Designing a minibinder for a Bacteroidales winged helix-turn-helix protein

The target is a winged helix-turn-helix domain-containing protein from Bacteroidales.

Target sequence: MVTFDGITQNLSARQTDILVLLAQSIGQLVPRDEILDTVWGNSSYANSMSLNVQITYLRHILALDTTVKIISIKKKGYILQITS

Starting binder sequence: SMEEEISEAVEELIRLAKEGNEDGVEDKLDEILERFSGENFEEVIMELGKSMLKHMKNPEMKAQLKEALESGDIEGIVDVMFQYLEELVEENQ

Predicted complex (target, then binder):
């Protein structure tokens, strides 16, 4: 469970794992394959598409805190950006 | 309506998957998610799942998706939908 700006968000286990992985490298690109391998255990087509959906869901949840953004580098990976 | 737009989008996703067009499926999914980015995300996923359920023939997969829809298991809905699309892509490979 991750708290932003004093607000606790209800995340699934998979969503939590993704966010934790991105947060370990704030401001840096985390490759798709690394996320897929770490969170799903492999990079199958189905898992790759599921990742796209989970990122969209995380963006929706994180939109409550305008200091937090997930930047997509299409087909390469994601960057968790936090501004203060 | 969102329901009609999503029904049409699902038919296109399935058509693209049956053609083996993996990039097309990905692009269409991104389009759908952006088109409805202002809507309740969970409702969008639920409607996608309901629409896709109508096209499935595998009884085990249909049961899994139906159970996920009834319980509001967004992650489960997503997983089953993409297992189905993957299956369709592989049939064309």
């Amino acid at each position: 469970m991750v708290t932003f700006d004093g607000i606790t968000q209800n995340l699934s286990a998979r969503q939590t794992d993704i966010l934790v992985l991105l947060a370990q490298s704030i401001g840096q690109l985390v490759p798709r394959d690394e996320i897929l391998d770490t969170v799903w255990g492999n990079s199958s087509y189905a898992n790759s598409m599921s990742l796209n959906v989970q990122i969209t869901y995380l963006r929706h949840i994180l939109a409550l805190d305008t200091t937090v953004k997930i930047i997509s580098i299409k087909k390469k990976g994601y960057i968790l950006q936090i501004t203060s | 309506s969102m329901e009609e737009e999503i029904s049409e989008a699902v038919e296109e996703l399935i058509r693209l998957a049956k053609e083996g067009n993996e990039d097309g499926v990905e692009d269409k999914l991104d389009e759908i998610l952006e088109r409805f980015s202002g809507e309740n995300f969970e409702e969008v996923i639920m409607e996608l799942g309901k629409s896709m359920l109508k096209h499935m023939k595998n009884p085990e997969m249909k049961a899994q998706l139906k159970e996920a829809l009834e319980s509001g298991d967004i992650e489960g809905i997503v997983d089953v939908m993409f297992q189905y699309l993957e299956e369709l892509v592989e049939e064309n490979q």

All structures here are computed, and every change in binding reflects a model's prediction of the interface rather than a measurement.

Say we engineer V78I into the binder, where V78 rests against the target's S50 and V53. Is the prediction a gain, a loss, or no real change in binding? A gain, and V78I is carried forward. Isoleucine meets the same target residues, and its extra carbon probably fills the space beside them more snugly.

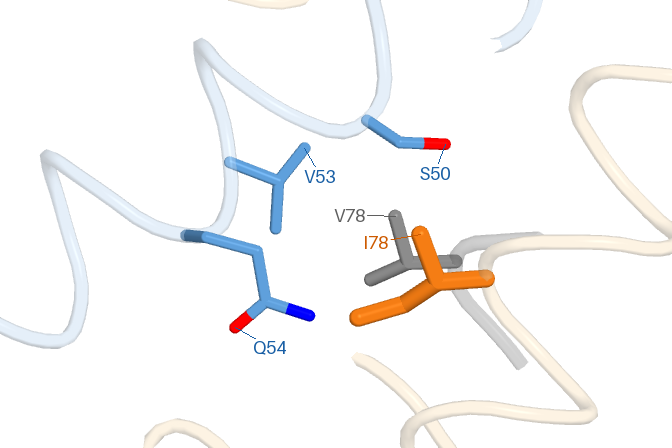
V78I beside the target's S50, V53 and Q54, with the old side chain in gray, the new one in orange and target residues in blue. The close-ups each come from a single predicted structure, whose polar contacts are dashed; the discussion ignores those that don't recur across predictions.

The binder's E42 lies against the target's Y57 and hydrogen-bonds to it. Would E42D be a predicted gain or loss? A gain, so it joins V78I in the best design so far. Aspartate keeps the bond, perhaps holding it with less flexibility. Elsewhere, the binder's D30 and the backbone of its S37 gain hydrogen bonds to the target's N52 and H60, respectively.

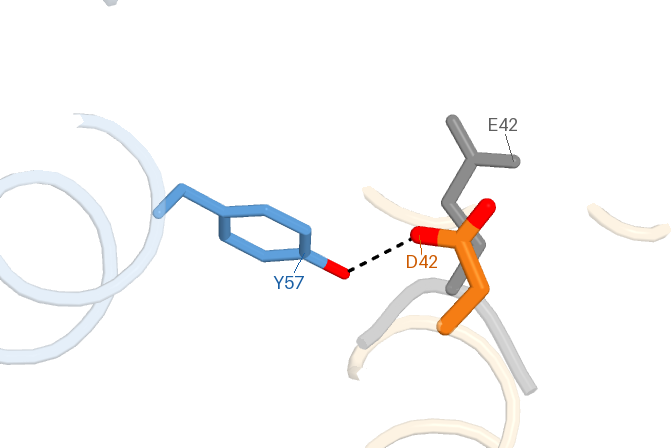
E42D with the target's Y57.

Should we expect L85F, which replaces a leucine touching the target's M49, to leave binding intact or change it? Change it, for the worse. The phenylalanine only grazes the target's Y45 and M49, and the binder's E22 and E86 lose hydrogen bonds in the region of Y45. The rigid ring may unsettle this end of the interface.

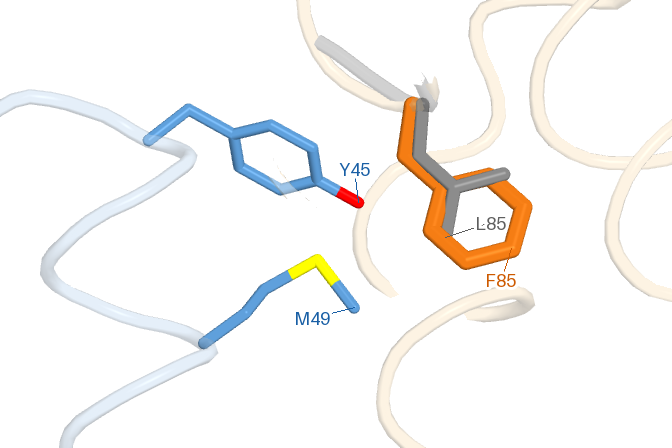
L85F with the target's Y45 and M49.

The binder's V25 brushes the target's Y45 and M49, while the backbone of its loop residue S37 bonds to the target's H60. Is it true, as a colleague thinks, that V25I+S37P is predicted to bind more poorly than the best design so far? Yes. I25 and P37 make only faint contact, and the bonds to H60 and N52 disappear. Added bulk or a stiffer loop could shift the binder, but the pair does not reveal which matters.

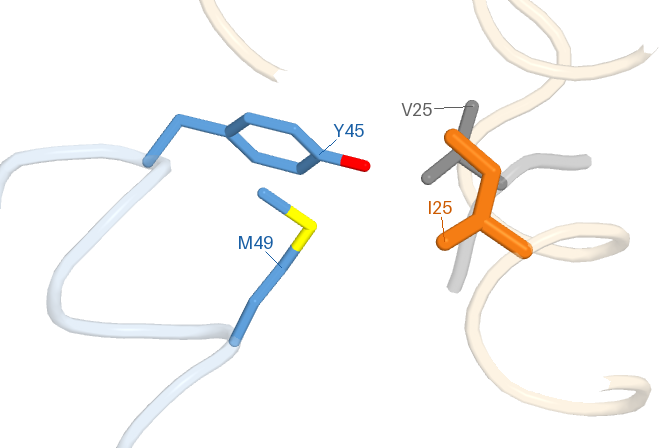
V25I with the target's Y45 and M49.

Suppose we introduce G76S, at a binder position with no lasting target contact. Does the model give a gain, a loss, or no real change? No real change, and the glycine stays. Serine makes no lasting contact either, so it presumably has little to influence.

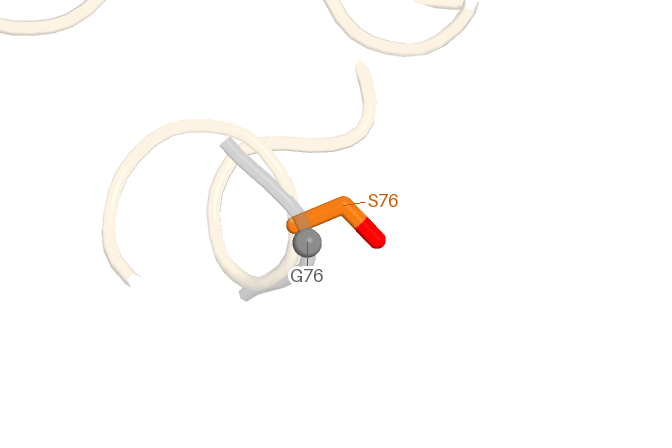
G76S, with no target residue near enough to be drawn.

The binder's D30 hydrogen-bonds to the target's N52. Would D30N raise or lower predicted binding? Lower it, by a lot. Asparagine hardly reaches N52, the binder's D27 loses its salt bridge to the target's K74, and bonds to Y45 and H60 go too. In this design, the aspartate may help hold the binder's second helix in position.

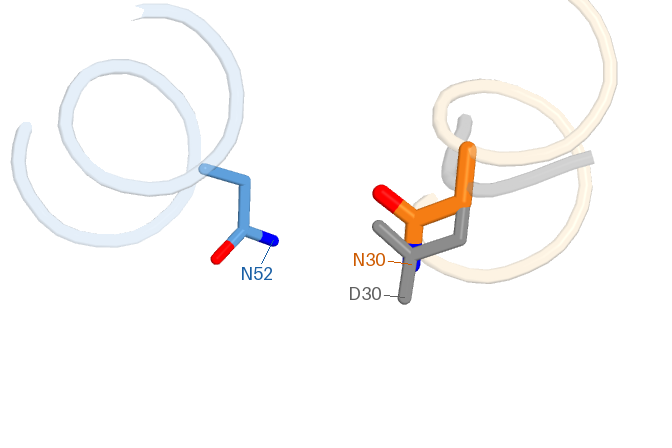
D30N with the target's N52.

The binder's F41 covers the target's T56, Y57 and H60, and its F82 nestles among A46, M49, S50 and V53. Should we expect F41W+F82I to preserve binding or alter it? Alter it, for the worse. W41 contacts V53 and Y57 instead, I82 falls short of V53, and the binder's D42 loses its bond to Y57. Tryptophan may be too large, isoleucine too small, or both.

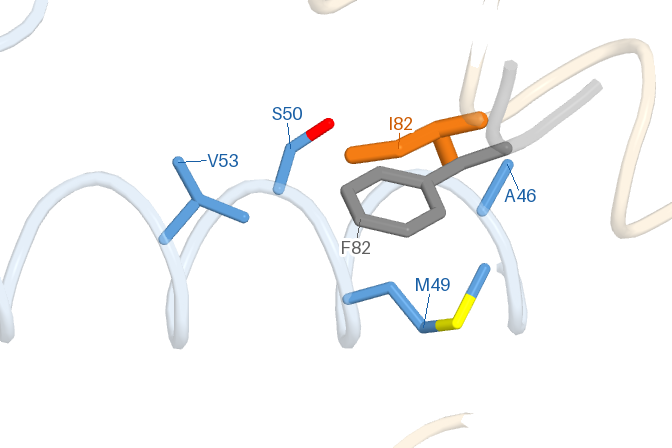
F82I with the target's A46, M49, S50 and V53.

The binder's D23 and D79 form salt bridges with the target's K75 and R14, respectively. A colleague expects D23W+D79W to bind more poorly than the best design so far; does the model agree? Yes, and the drop is large. The model cannot place the binder reliably, so its contacts cannot be read. Trading charge partners for bulky neutral rings is a plausible cause, though neither change is isolated.

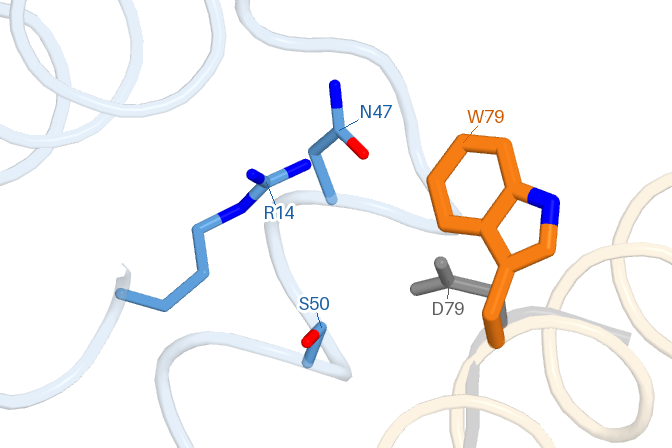
D79W with the target's R14, N47 and S50.

Say we make D79E, again replacing the aspartate paired with the target's R14. Is that a predicted gain, a loss, or no real change? No real change, so D79 remains. Glutamate keeps the salt bridge, while the binder's E75 loses its own to R14. Either acid seems able to serve at position 79.

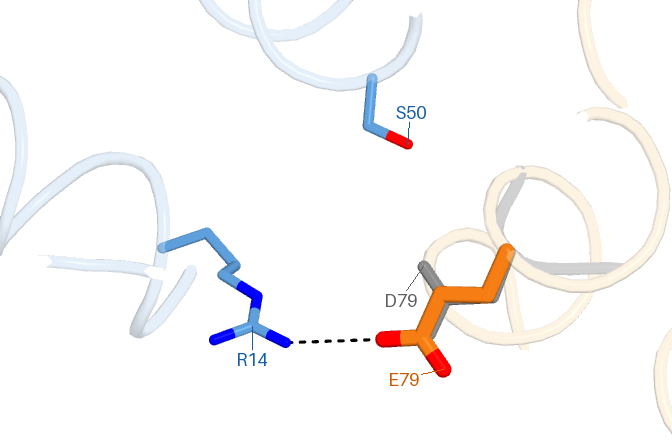
D79E with the target's R14 and S50.

The binder's E22 leans on the target's Y45 and bonds to it through the backbone, and its D30 bonds to the target's N52. Would E22I+D30Q be a gain or a loss for modelled binding? A large loss. I22 still touches Y45 but without the bond, Q30 bonds to T56 instead of N52, and hydrogen bonds to Y57 and H60 vanish. The longer glutamine may pull the helix out of place, although I22 could also contribute.

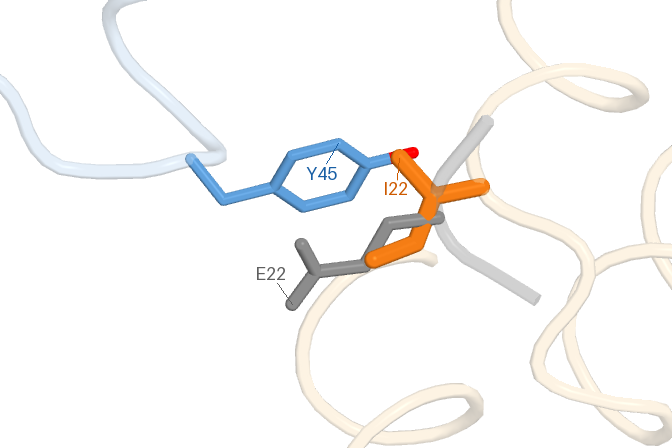
E22I with the target's Y45.

Should we expect V25A+F41L to leave binding as it is or change it, given that the binder's V25 skims the target's Y45 and M49 and its F41 lies over T56, Y57 and H60? Change it, greatly for the better, and both changes are carried forward. A25 and L41 keep their predecessors' partners, while the binder's E26 gains a salt bridge to the target's R32, a hydrogen bond to N52 and contact with M49. Smaller side chains may let the binder settle closer, but the credit belongs to the pair.

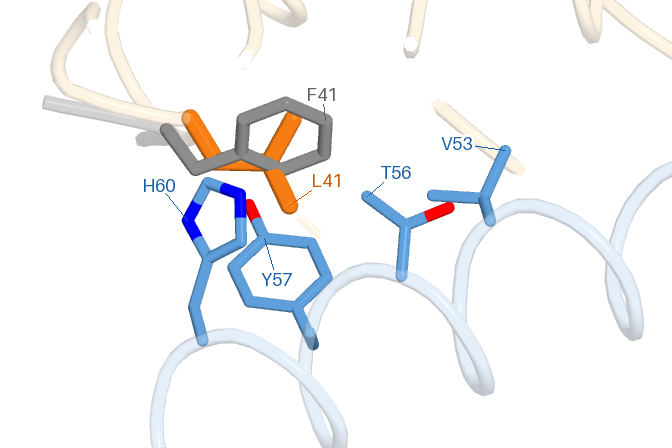
F41L with the target's V53, T56, Y57 and H60.

Neither F36 nor M46 of the binder holds a steady target contact. Is a colleague right that F36S+M46I has weaker predicted binding than the best design so far? No, it is comparable, and the pair is not kept. S36 hydrogen-bonds to the target's H60, I46 stays out of contact, and the binder's L29 slips off the target's V53. The gains and losses may simply cancel.

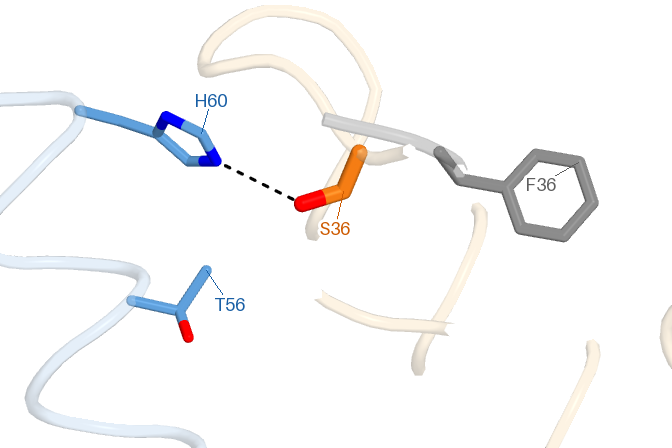
F36S with the target's T56 and H60.

Suppose we put D30N into the current best design, where D30 bonds to the target's N52 and also pairs with its K74. Is the prediction a gain, a loss, or no real change? No real change, and D30 stays. Asparagine gives up the salt bridge but this time holds on to N52. The same change was costly before V25A+F41L, so the added contacts of the binder's E26 may now steady the helix.

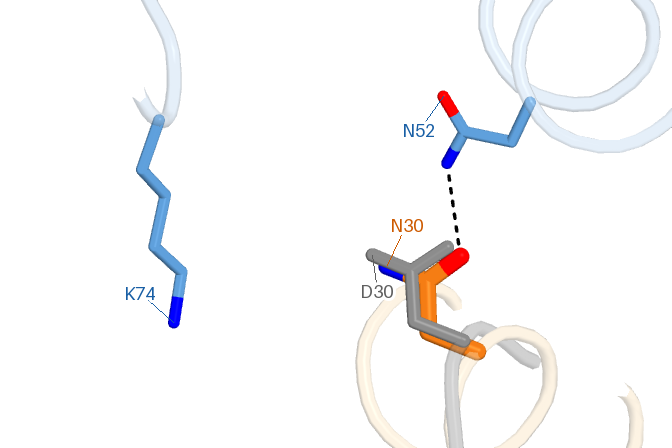
D30N with the target's N52 and K74.

The binder's Q83 only brushes the target's A46. Would Q83V help or hurt predicted binding? Neither, and it is set aside. Valine's contact is just as faint, suggesting that this position lies too far toward the rim to matter much.

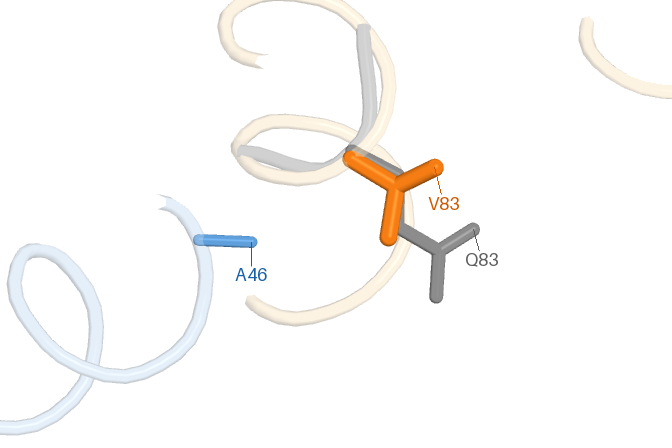
Q83V with the target's A46.

Should we expect E22P to leave binding intact or change it, when the binder's E22 sits against the target's Y45 and makes a backbone hydrogen bond to it? Leave it intact, so the best design is unchanged. Proline retains both interactions, which suggests that neither needs glutamate's charge.

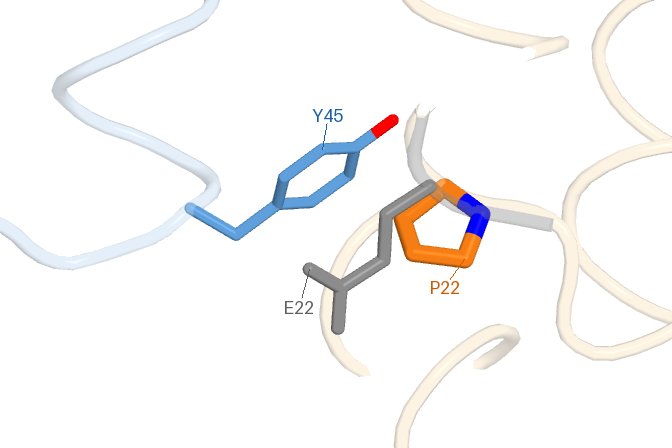
E22P with the target's Y45.

The binder's L33 presses against the target's V53 and T56. Is it true, as a colleague suspects, that L33T binds more poorly in the model than the best design so far? Yes. Threonine loses V53 and scarcely reaches T56, and the binder's E26 comes off the target's M49. A short, polar side chain probably leaves this hydrophobic patch underfilled.

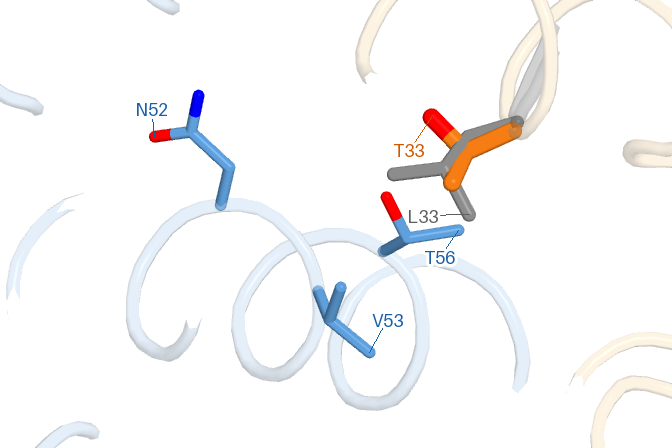
L33T with the target's N52, V53 and T56.

Say we make E22A, trimming the glutamate that touches the target's Y45 and bonds to it through the backbone. Does the model give a gain, a loss, or no real change? No real change, and E22 is retained. Like proline, alanine keeps the contact and the bond, so backbone placement appears to count for more than side-chain length.

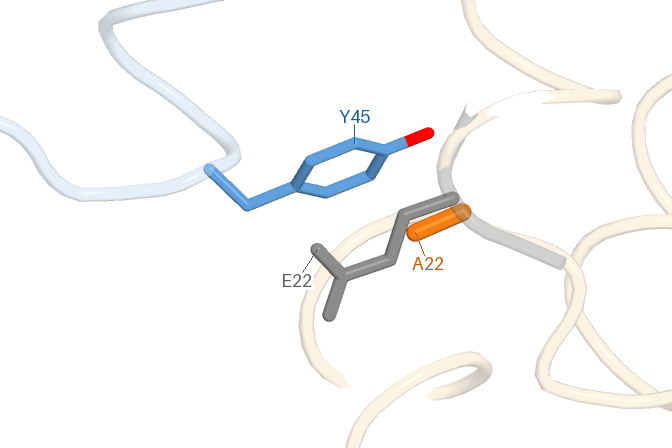
E22A with the target's Y45.

The binder's E22 touches and bonds to the target's Y45, while its E26 pairs with R32 and K75, bonds to N52 and lies against M49. Would E22N+E26I be a predicted gain or loss? A loss. N22 touches Y45 without the backbone bond, and I26 trades all its former partners for Y45. Losing the polar network of E26 is the likelier cause, though N22 may share the blame.

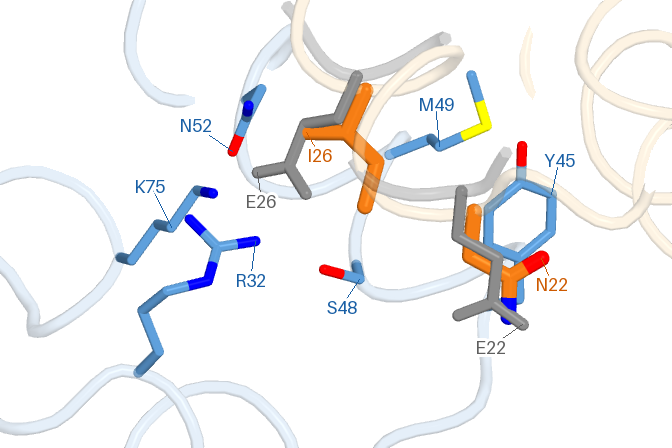
E22N+E26I with the target's R32, Y45, M49, N52 and K75.

The binder's S37 now makes only glancing contact with the target's H60. Should we expect S37F to preserve binding or alter it? Preserve it, and the change is not kept. Phenylalanine spreads over the target's T56, R59 and H60, and its backbone bonds to H60. These added contacts do not explain the flat outcome.

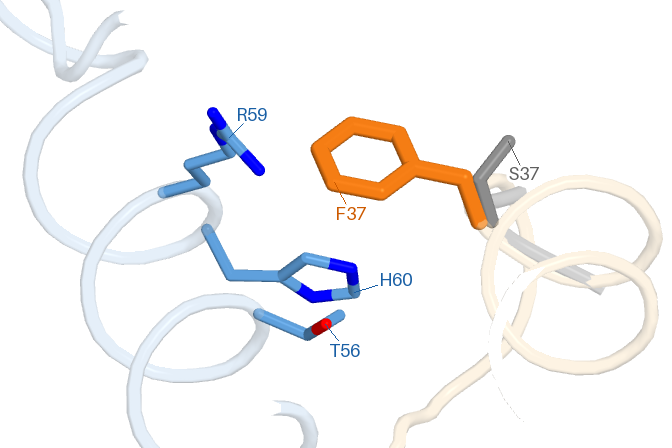
S37F with the target's T56, R59 and H60.

The best design overall carries V25A+F41L+E42D+V78I. It is predicted to bind far better than the starting design, and the model is confident about its interface.

Final binder sequence: SMEEEISEAVEELIRLAKEGNEDGAEDKLDEILERFSGENLDEVIMELGKSMLKHMKNPEMKAQLKEALESGDIEGIIDVMFQYLEELVEENQ

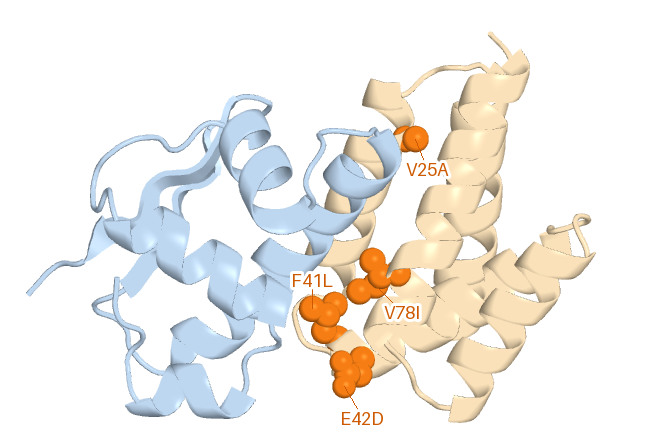
The final complex, with the target in pale blue, the binder in pale orange and the side chains that differ from the start as orange spheres.

The predictions favor a well-fitted hydrophobic center. The binder's L29, L33, L41, I78 and F82 cover the target's M49, S50, V53, T56 and Y57. Isoleucine beats valine at 78, leucine beats threonine at 33 and phenylalanine at 85, and a small alanine at 25 works well together with leucine at 41.

Around that center, the predictions favor acids facing the target's basic and polar residues. The binder's D23, E26, D27 and D30 meet the target's R32, N52, K74 and K75 between them. Its E75 and an acid at 79 pair with the target's R14, and a short aspartate at 42 bonds to the target's Y57. Position 22 accepts glutamate, proline or alanine, all of which keep the backbone bond to the target's Y45.

The predictions argue against underfilling position 33 or replacing D30 without keeping the bond to the target's N52. They also discourage, on evidence from paired changes only, extra bulk at 25 or 41, a smaller residue at 82, and hydrophobic replacements for the acids at 23, 26 and 79. The changes tried at 76 and 83, and added contacts with the target's H60, bring no clear predicted benefit.